# Side-chain recognition between a minibinder and a PhnB-like protein

The target is a PhnB-like domain-containing protein from the Bacteroidota/Chlorobiota group, possibly one domain of a longer chain.

Target sequence: MASFQHNQNKVTPCLWFNNNADEAANYYCSLFNNSKIISKSNVMVEFELEGLRILGLNGGPQFPHTEAFSLIVECTDQHELDQLWHSLIADGGSEGRCGWCKDKFGLSWQLIPSGFYRMMSEGTHIQKQKVMDALMPMNKIVLEDLEKAFKSD

Starting minibinder, 76 residues: SANRDMLEVLKDMARRLRRVLRRRGDDPEGLAAVERILAILDGVDPEVVDGRTWYALMTLIAMTRSPRDFREAVRE

Predicted complex (target, then binder):
């Protein structure tokens, strides 16, 4: 059909939704600046999040999402992380552990601050150990608390 | 190297979890999961551990245990 743009990538993830793929796509696109709806129909929606093309399929209730698939977002700072976290867990989503969460459509996400990668690459063994010890009990990752642990010789 | 060091930090956490679970003795499935994670980590080439790989490996530990397990392991 001429209604869909040609996808330049050979591989496209297809996400199953309980007949609310349009709602889901609009929601996700509201969360990311470089995002857009490509096309819509009653059966499916094509959209793009930060360059990742996704096909949402209105397939009904039989295939719920699980943690076996997740989207990882590297957040530039705590403000971005907090905004995404709050939005994703709202209205029937849920918190997970160590930056994991699940949105109201059941899709799993991981929200990780870039500062964590820096601490783990630059720290001494003891500093890394302290960051890990602070991280593991967290739900939403709080960069300031990791930084305190990093510095707490 | 920094990569080897990051891998050892992960192994340390997994070993502490194993000690906690062995001592409590009430979660054989959890202990088996931690044993599998240690086997996976033993097979990792430390020269290929970078930020993305590190986070994925950390997730193996984080998603298999409760916050209580981690609070106890931190005190080990």
């Amino acid at each position: 059909m001429a209604s869909f743009q040609h996808n330049q990538n050979k591989v496209t993830p297809c996400l199953w939704f309980n007949n609310n793929a349009d709602e889901a796509a609009n929601y996700y696109c509201s969360l990311f600046n470089n995002s857009k709806i490509i096309s819509k129909s009653n059966v499916m929606v094509e959209f793009e999040l930060e360059g990742l093309r996704i096909l949402g399929l209105n397939g009904g209730p039989q295939f719920p999402h699980t943690e076996a698939f997740s989207l990882i977002v590297e957040c530039t700072d705590q403000h971005e992380l907090d905004q995404l976290w709050h939005s994703l867990i709202a209205d029937g989503g849920s918190e997970g552990r160590c930056g994991w969460c699940k949105d109201k459509f059941g899709l799993s996400w991981q929200l990780i601050p870039s500062g964590f990668y820096r601490m783990m690459s630059e720290g001494t063994h003891i500093q890394k150990q302290k960051v890990m010890d602070a991280l593991m009990p967290m739900n939403k990752i709080v960069l300031e608390d990791l930084e305190k642990a990093f510095k707490s010789d | 190297s920094a990569n080897r060091d990051m891998l050892e930090v992960l192994k340390d956490m997994a070993r502490r979890l194993r000690r906690v679970l062995r001592r409590r003795g009430d979660d054989p499935e959890g202990l088996a999961a931690v044993e599998r994670i240690l086997a996976i980590l033993d097979g990792v080439d430390p020269e290929v551990v970078d930020g993305r790989t590190w986070y994925a490996l950390m997730t193996l530990i984080a998603m298999t245990r409760s916050p209580r397990d981690f609070r106890e392991a931190v005190r080990e």

The site has a helical part and a strand part. The target's helices present a hydrophobic patch of Phe116, Met120, Met132, Leu135 and Met136, bordered by the polar His125, Lys128, Gln129 and Asp133. Its strands and an adjoining loop supply Arg97, Cys98, Trp100 and Ile112. Binder helix 1 lies along the helical part, helix 3 spans both parts, and helix 4 meets the target around Met136 and Pro137.

All structures and effects on binding are computed rather than measured, with outcomes reflecting how a structure prediction model judges the interface. Each variant introduces mutations into the best design so far.

## 1. R16N/T59Y

The R16N/T59Y variant ranks far worse than the starting design, which is kept. Originally, binder Arg16 in helix 1 forms a salt bridge with target Asp133, and binder Thr59 in helix 3 rests against target Trp100. The variant cannot be placed reliably on the target, so its contacts are unknown. The lost charge, the added bulk or both could be responsible.

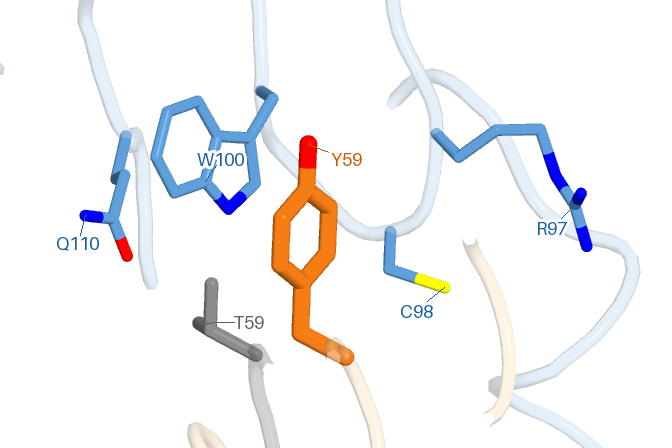
T59Y, with the old side chain in gray, the new one in orange, and target Arg97, Cys98, Trp100 and Gln110 in blue. Each close-up shows one of several predicted models, with close polar atoms joined by dashes; a bond that most other predictions lack is treated as absent in the text.

## 2. M6N

M6N ranks far better than the starting design and is carried forward. Met6, in binder helix 1, lies against target Met120 and Lys128. Asparagine keeps that packing and adds hydrogen bonds to Lys128 and the backbone of Met120. The backbone of binder Ala2 also bonds to target Lys128, while binder Tyr55 loses contact with target Gln110. A short amide probably suits this spot because it satisfies polar groups that methionine can only cover.

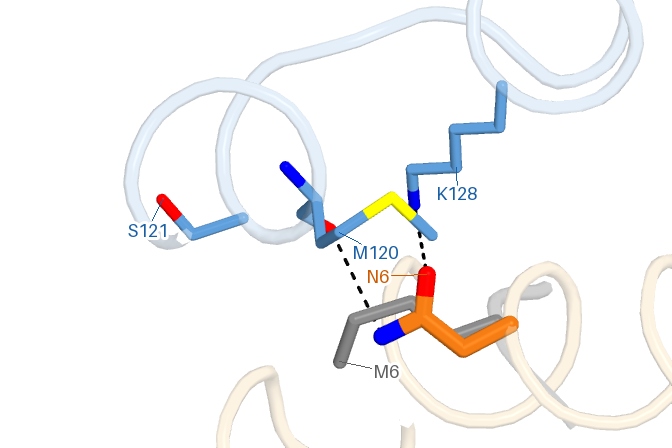
M6N beside target Met120, Ser121 and Lys128.

## 3. F70I

With F70I the design ranks better, and M6N/F70I becomes the best design so far. Phe70, in binder helix 4, touches target Met136, whereas isoleucine reaches both Met136 and Pro137. The smaller, branched side chain may fit this edge of the patch more closely. Binder Asp5 also regains the contacts with target His125 and Lys128 seen in the starting design, so the benefit may not be wholly local.

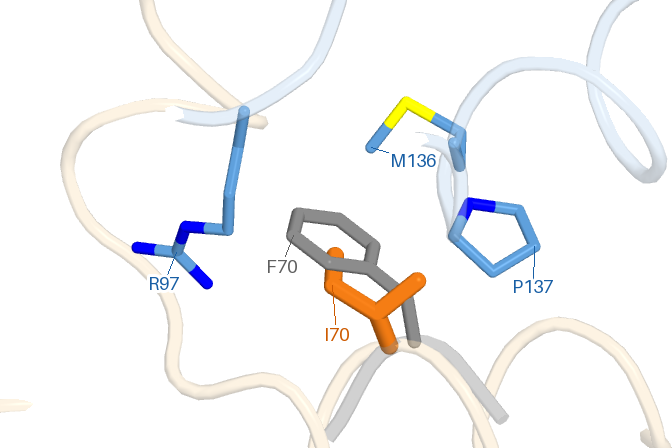
F70I with target Arg97, Met136 and Pro137.

## 4. G51M

G51M ranks worse than the best design so far and is dropped. Gly51, in binder helix 3, only grazes target Phe116, Tyr117 and Met120, and methionine settles against the latter two. However, neighboring binder Arg52 loses its salt bridge to target Glu74 and its contact with Tyr117, and binder Met13 parts from target Met132. Filling this space appears to disturb more than it adds.

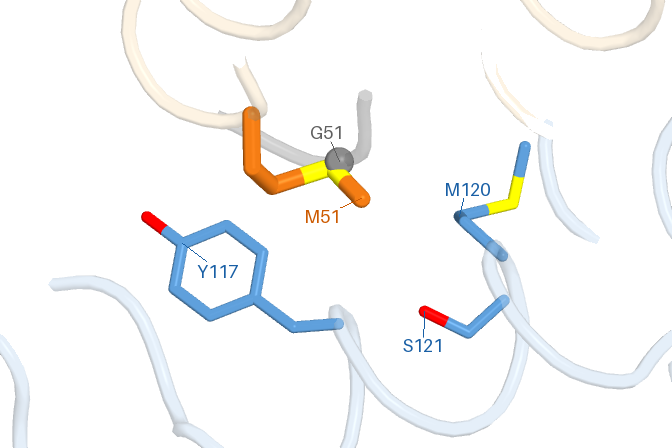
G51M near target Tyr117, Met120 and Ser121.

## 5. Y55I

The Y55I variant ranks worse, so tyrosine stays. From binder helix 3, Tyr55 lies against target Ile112 and hydrogen-bonds to the backbone of Cys98. Isoleucine touches target Ile112 and Phe116, but its side chain cannot form a hydrogen bond. Binder Asp5 also loses its polar links to target His125 and Lys128. Hydrophobic contact alone seems a poor substitute for a long ring with a polar tip.

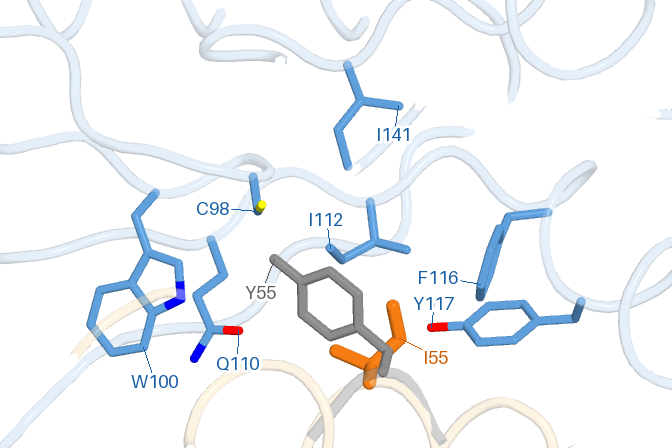
Y55I among target residues including Cys98, Gln110, Ile112 and Phe116.

## 6. M58F/T59L

Together, M58F and T59L rank far worse, and neither is kept. Both helix 3 positions retain their partners: binder residue 58 meets target Cys98, Met132, Leu135 and Met136, and residue 59 meets target Trp100. Elsewhere, binder Ile61 leaves target Met136, and binder Asp5 loses its bonds to target His125 and Lys128. Bulkier side chains may change how the helix sits, but their separate effects are unknown.

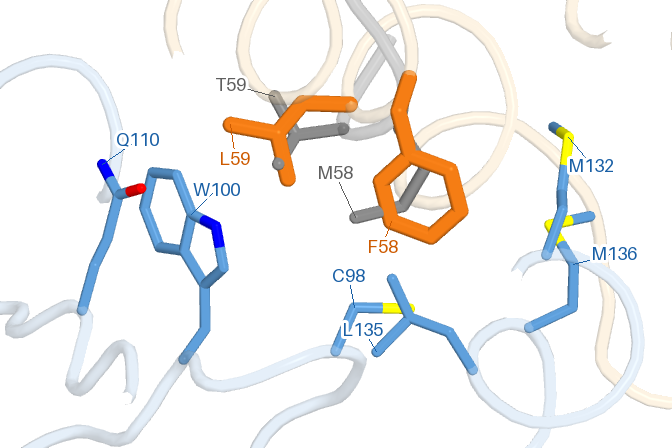
M58F/T59L with target Cys98, Trp100, Gln110, Met132, Leu135 and Met136.

## 7. R16Y/Y55A

R16Y/Y55A ranks far worse and leaves the best design so far unchanged. It removes the charge with which binder Arg16 pairs with target Asp133, along with the ring through which binder Tyr55 reaches target Cys98 and Ile112. The prediction gives no dependable arrangement for the complex. Weakening helices 1 and 3 at once is a plausible cause.

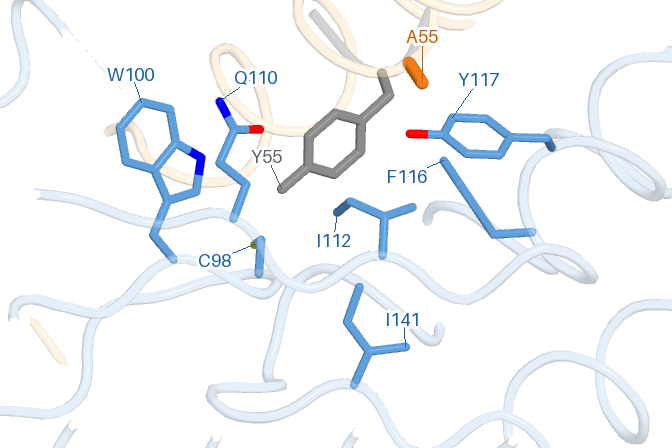
Y55A amid target residues including Cys98, Trp100, Ile112 and Phe116.

## 8. N6I

With N6I the design ranks far worse, and asparagine is retained. Isoleucine touches target Met120 and Lys128, much as the original methionine does, but gives up the hydrogen bonds to them. Binder Ala2 loses its bond to target Lys128, and binder Asp5 and Asp12 lose theirs to target His125. Extra packing of helix 3 against target Phe116 does not compensate, which supports the idea that binder Asn6 organizes a polar network.

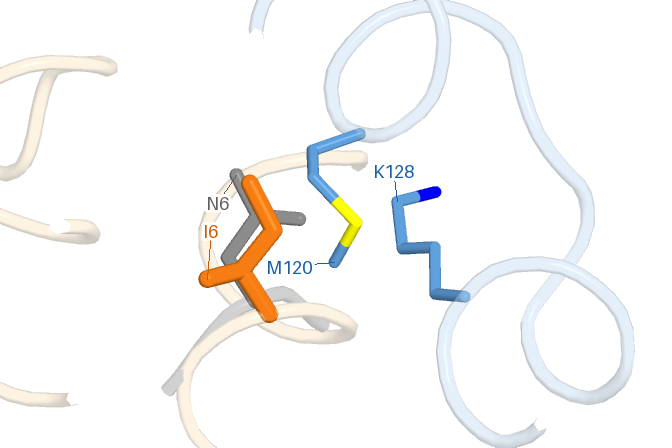
N6I next to target Met120 and Lys128.

## 9. R65K

R65K ranks about the same as the best design so far and is not adopted. Binder residue 65, in the loop after helix 3, makes a backbone hydrogen bond to target Arg97 as either arginine or lysine. Binder Met63 gains a similar bond without evident benefit. The exchange is probably tolerated because it conserves charge and the contact runs through the main chain.

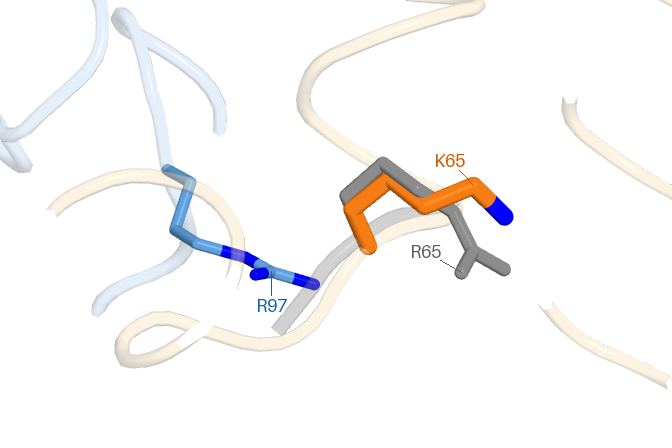
R65K alongside target Arg97.

## 10. M63K/S66D

The pair M63K/S66D ranks far worse and is set aside. Binder Lys63, in helix 3, still lies against target Trp100, and binder loop residue 66 still only brushes target Arg97. Contact is lost between binder Met58 and target Leu135, and between binder Ile70 and target Pro137. New charges may be costly to accommodate here, although the local contacts do not explain so large a drop.

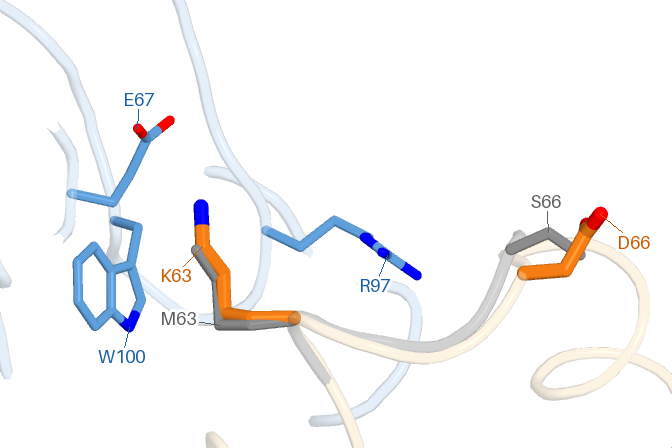
M63K/S66D with target Glu67, Arg97 and Trp100.

## 11. D5Q/G51L

D5Q/G51L ranks far worse, so both original residues remain. In binder helix 1, Asp5 hydrogen-bonds to target His125 and forms a salt bridge with Lys128. Glutamine still touches that histidine but no longer bonds to it, and offers the lysine only a neutral hydrogen bond. Binder Leu51 presses on target Tyr117 and Met120, which glycine hardly reaches, while binder Asp12 loses its bonds to target His125 and Gln129. Either mutation could contribute.

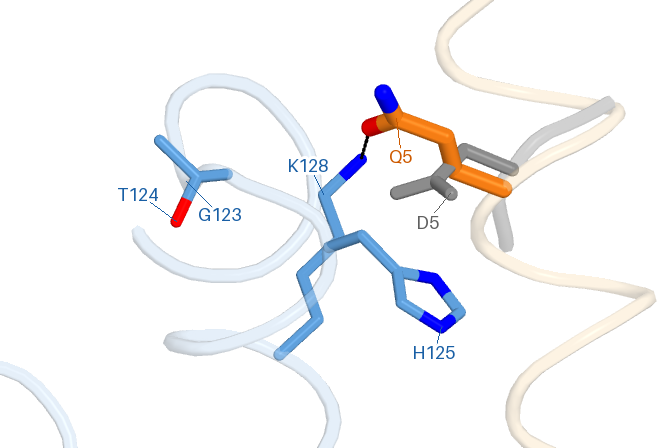
D5Q near target Gly123, Thr124, His125 and Lys128.

## 12. A62P

A62P ranks worse and is not carried forward. Late in binder helix 3, alanine and proline make the same contacts: a backbone hydrogen bond to target Arg97 and packing against Cys98 and Met136. The cost may instead lie within the binder, since proline lacks the amide hydrogen used in helical bonding and tends to distort a helix.

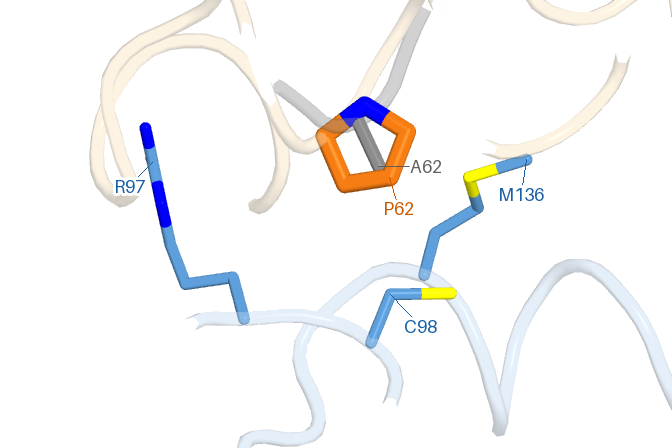
A62P beside target Arg97, Cys98 and Met136.

## 13. V74N

The V74N variant ranks far worse, and valine stays. Val74, in binder helix 4, rests against target Asp133. Asparagine keeps this contact and adds a hydrogen bond to the same residue's backbone, so the contacts do not account for the result. One possibility is that removing water from the amide costs more than the new bond returns.

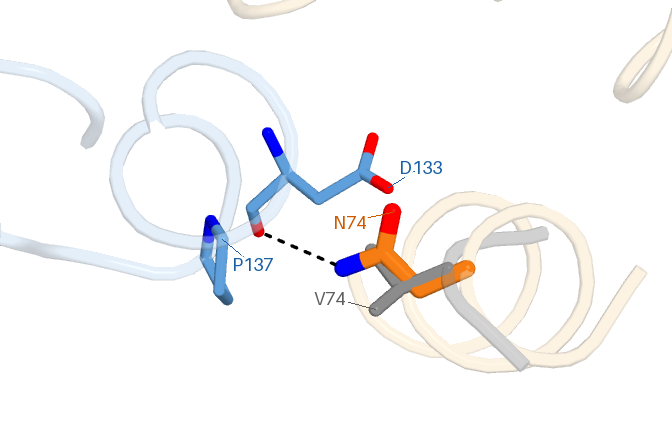
V74N with target Asp133 and Pro137.

## 14. M13F/A56R

M13F/A56R ranks better, and both mutations join M6N and F70I in the best design so far. In binder helix 1, Phe13 meets target Met132 and Met136 as methionine does, but presents an aromatic face, often a good partner for sulfur-containing side chains. In helix 3, binder Ala56 has no consistent contact, whereas Arg56 forms a salt bridge with target Glu74.

Binder Met58 meanwhile loses contact with target Met132, as does binder Ile70 with target Pro137. The net gain could come from the ring, the charge pair or both.

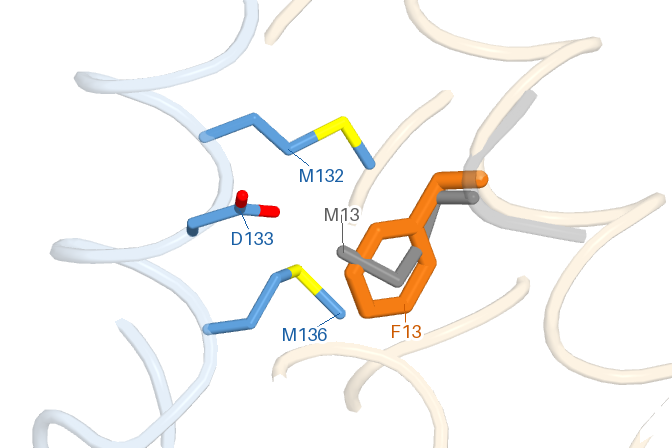
M13F beside target Met132, Asp133 and Met136.

## 15. D5Q/G51M

Against the new best design so far, D5Q/G51M ranks far worse and is dropped. Binder Gln5 loses contact with target His125 and replaces the salt bridge to Lys128 with a hydrogen bond. Binder Met51 covers target Phe116, Tyr117 and Met120, but binder Arg52 leaves that tyrosine and binder Arg56 separates from target Glu74. G51M alone is less damaging in variant 4, suggesting that D5Q adds to the penalty, although the backgrounds differ.

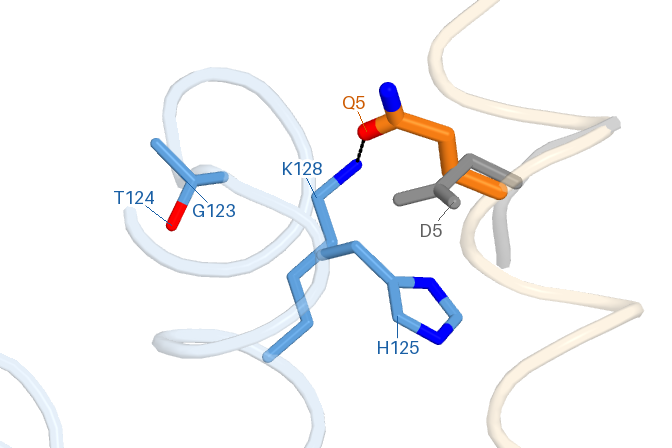
D5Q with target Gly123, Thr124, His125 and Lys128.

## 16. N6W/R65I

Combining N6W with R65I gives a variant that ranks far worse and is not kept. Binder Ile65 preserves the loop's backbone bond to target Arg97. Binder Trp6 lies against target Met120 and Lys128 without asparagine's hydrogen bonds. Binder Ala2, Asp12 and Arg56 also lose polar links to target Lys128, Gln129 and Glu74, respectively. Variants 2 and 8 make N6W the likelier cause, though R65I is not tested alone.

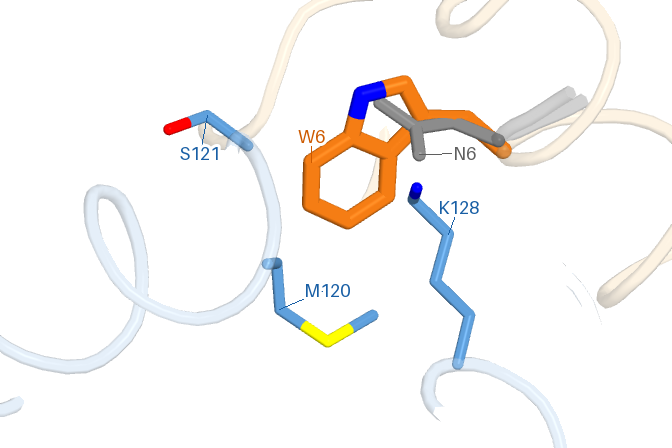
N6W near target Met120, Ser121 and Lys128.

## 17. R16K

R16K leaves the ranking essentially unchanged, and arginine is retained. Either side chain reaches from binder helix 1 to form a salt bridge with target Asp133. A positive charge on a long, flexible arm therefore seems sufficient. This fits the poor showing of asparagine and tyrosine here, although each comes with a second mutation.

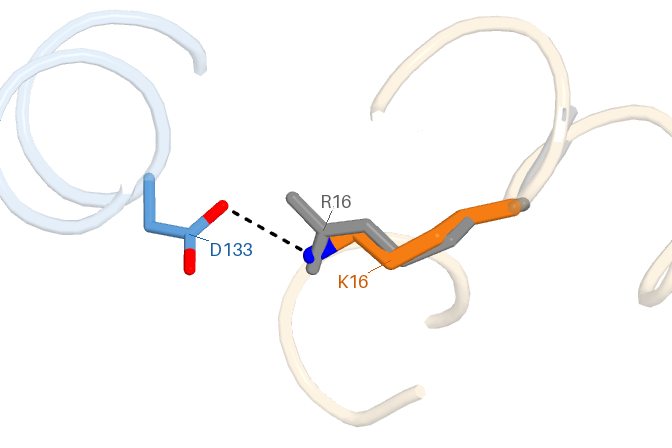
R16K alongside target Asp133.

## 18. W54F/Y55W

W54F/Y55W ranks about level with the best design so far and is not adopted. In binder helix 3, Phe54 keeps tryptophan's contacts with target Phe116, Met120 and Met132 but misses Leu135. Binder Trp55 reaches that leucine, along with target Cys98, Ile112, Phe116 and Ile141, and hydrogen-bonds to target Gln110 in place of the Cys98 backbone.

Binder Met58 trades target Leu135 for Met132, binder Ile70 regains target Pro137, and binder Arg56 loses its salt bridge to target Glu74. The gains and losses may roughly cancel.

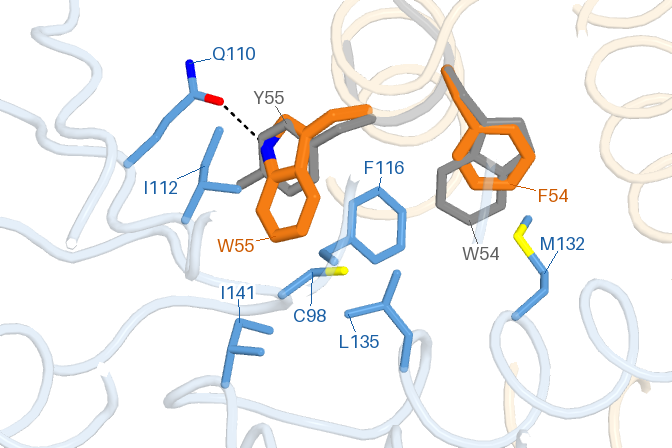
W54F/Y55W with target Cys98, Gln110, Ile112, Phe116, Met132, Leu135 and Ile141.

## The best design overall

The best design is variant 14, which carries M6N/M13F/A56R/F70I. It ranks far better than the starting design, and its interface is predicted with confidence.

Final sequence: SANRDNLEVLKDFARRLRRVLRRRGDDPEGLAAVERILAILDGVDPEVVDGRTWYRLMTLIAMTRSPRDIREAVRE

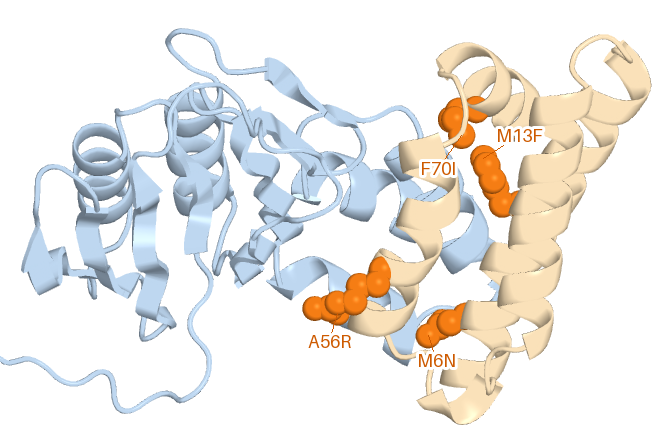
The whole final complex, with the target in pale blue, the binder in pale orange and the side chains changed by M6N/M13F/A56R/F70I as orange spheres.

## What this target wants from a binder

The predictions favor a hydrophobic center with specific polar contacts around it. Binder Phe13, Trp54, Met58 and Ile70 cover the target's methionine-rich patch, with isoleucine preferred to phenylalanine at position 70. Binder position 55 appears to need a large aromatic residue that can hydrogen-bond: tyrosine, or tryptophan when accompanied by Phe54.

At the polar border, the clearest preference is for binder Asn6, which bonds to target Lys128 and the Met120 backbone. The predictions also favor arginine or lysine at binder position 16, opposite target Asp133. Binder Asp5 facing target His125 and Lys128, and binder Arg56 facing target Glu74, look useful too, but like Phe13 they are assessed only in paired mutations. Binder position 65 works through its backbone and accepts lysine.

The changes to avoid, as modelled, are hydrophobic residues at binder position 6, bulk in place of Gly51, loss of the ring at 55, proline at 62 and asparagine in place of Val74. The pairs M58F/T59L and M63K/S66D are also strongly disfavored. An added contact does not by itself improve predicted binding, so each one should be weighed against the interactions it displaces.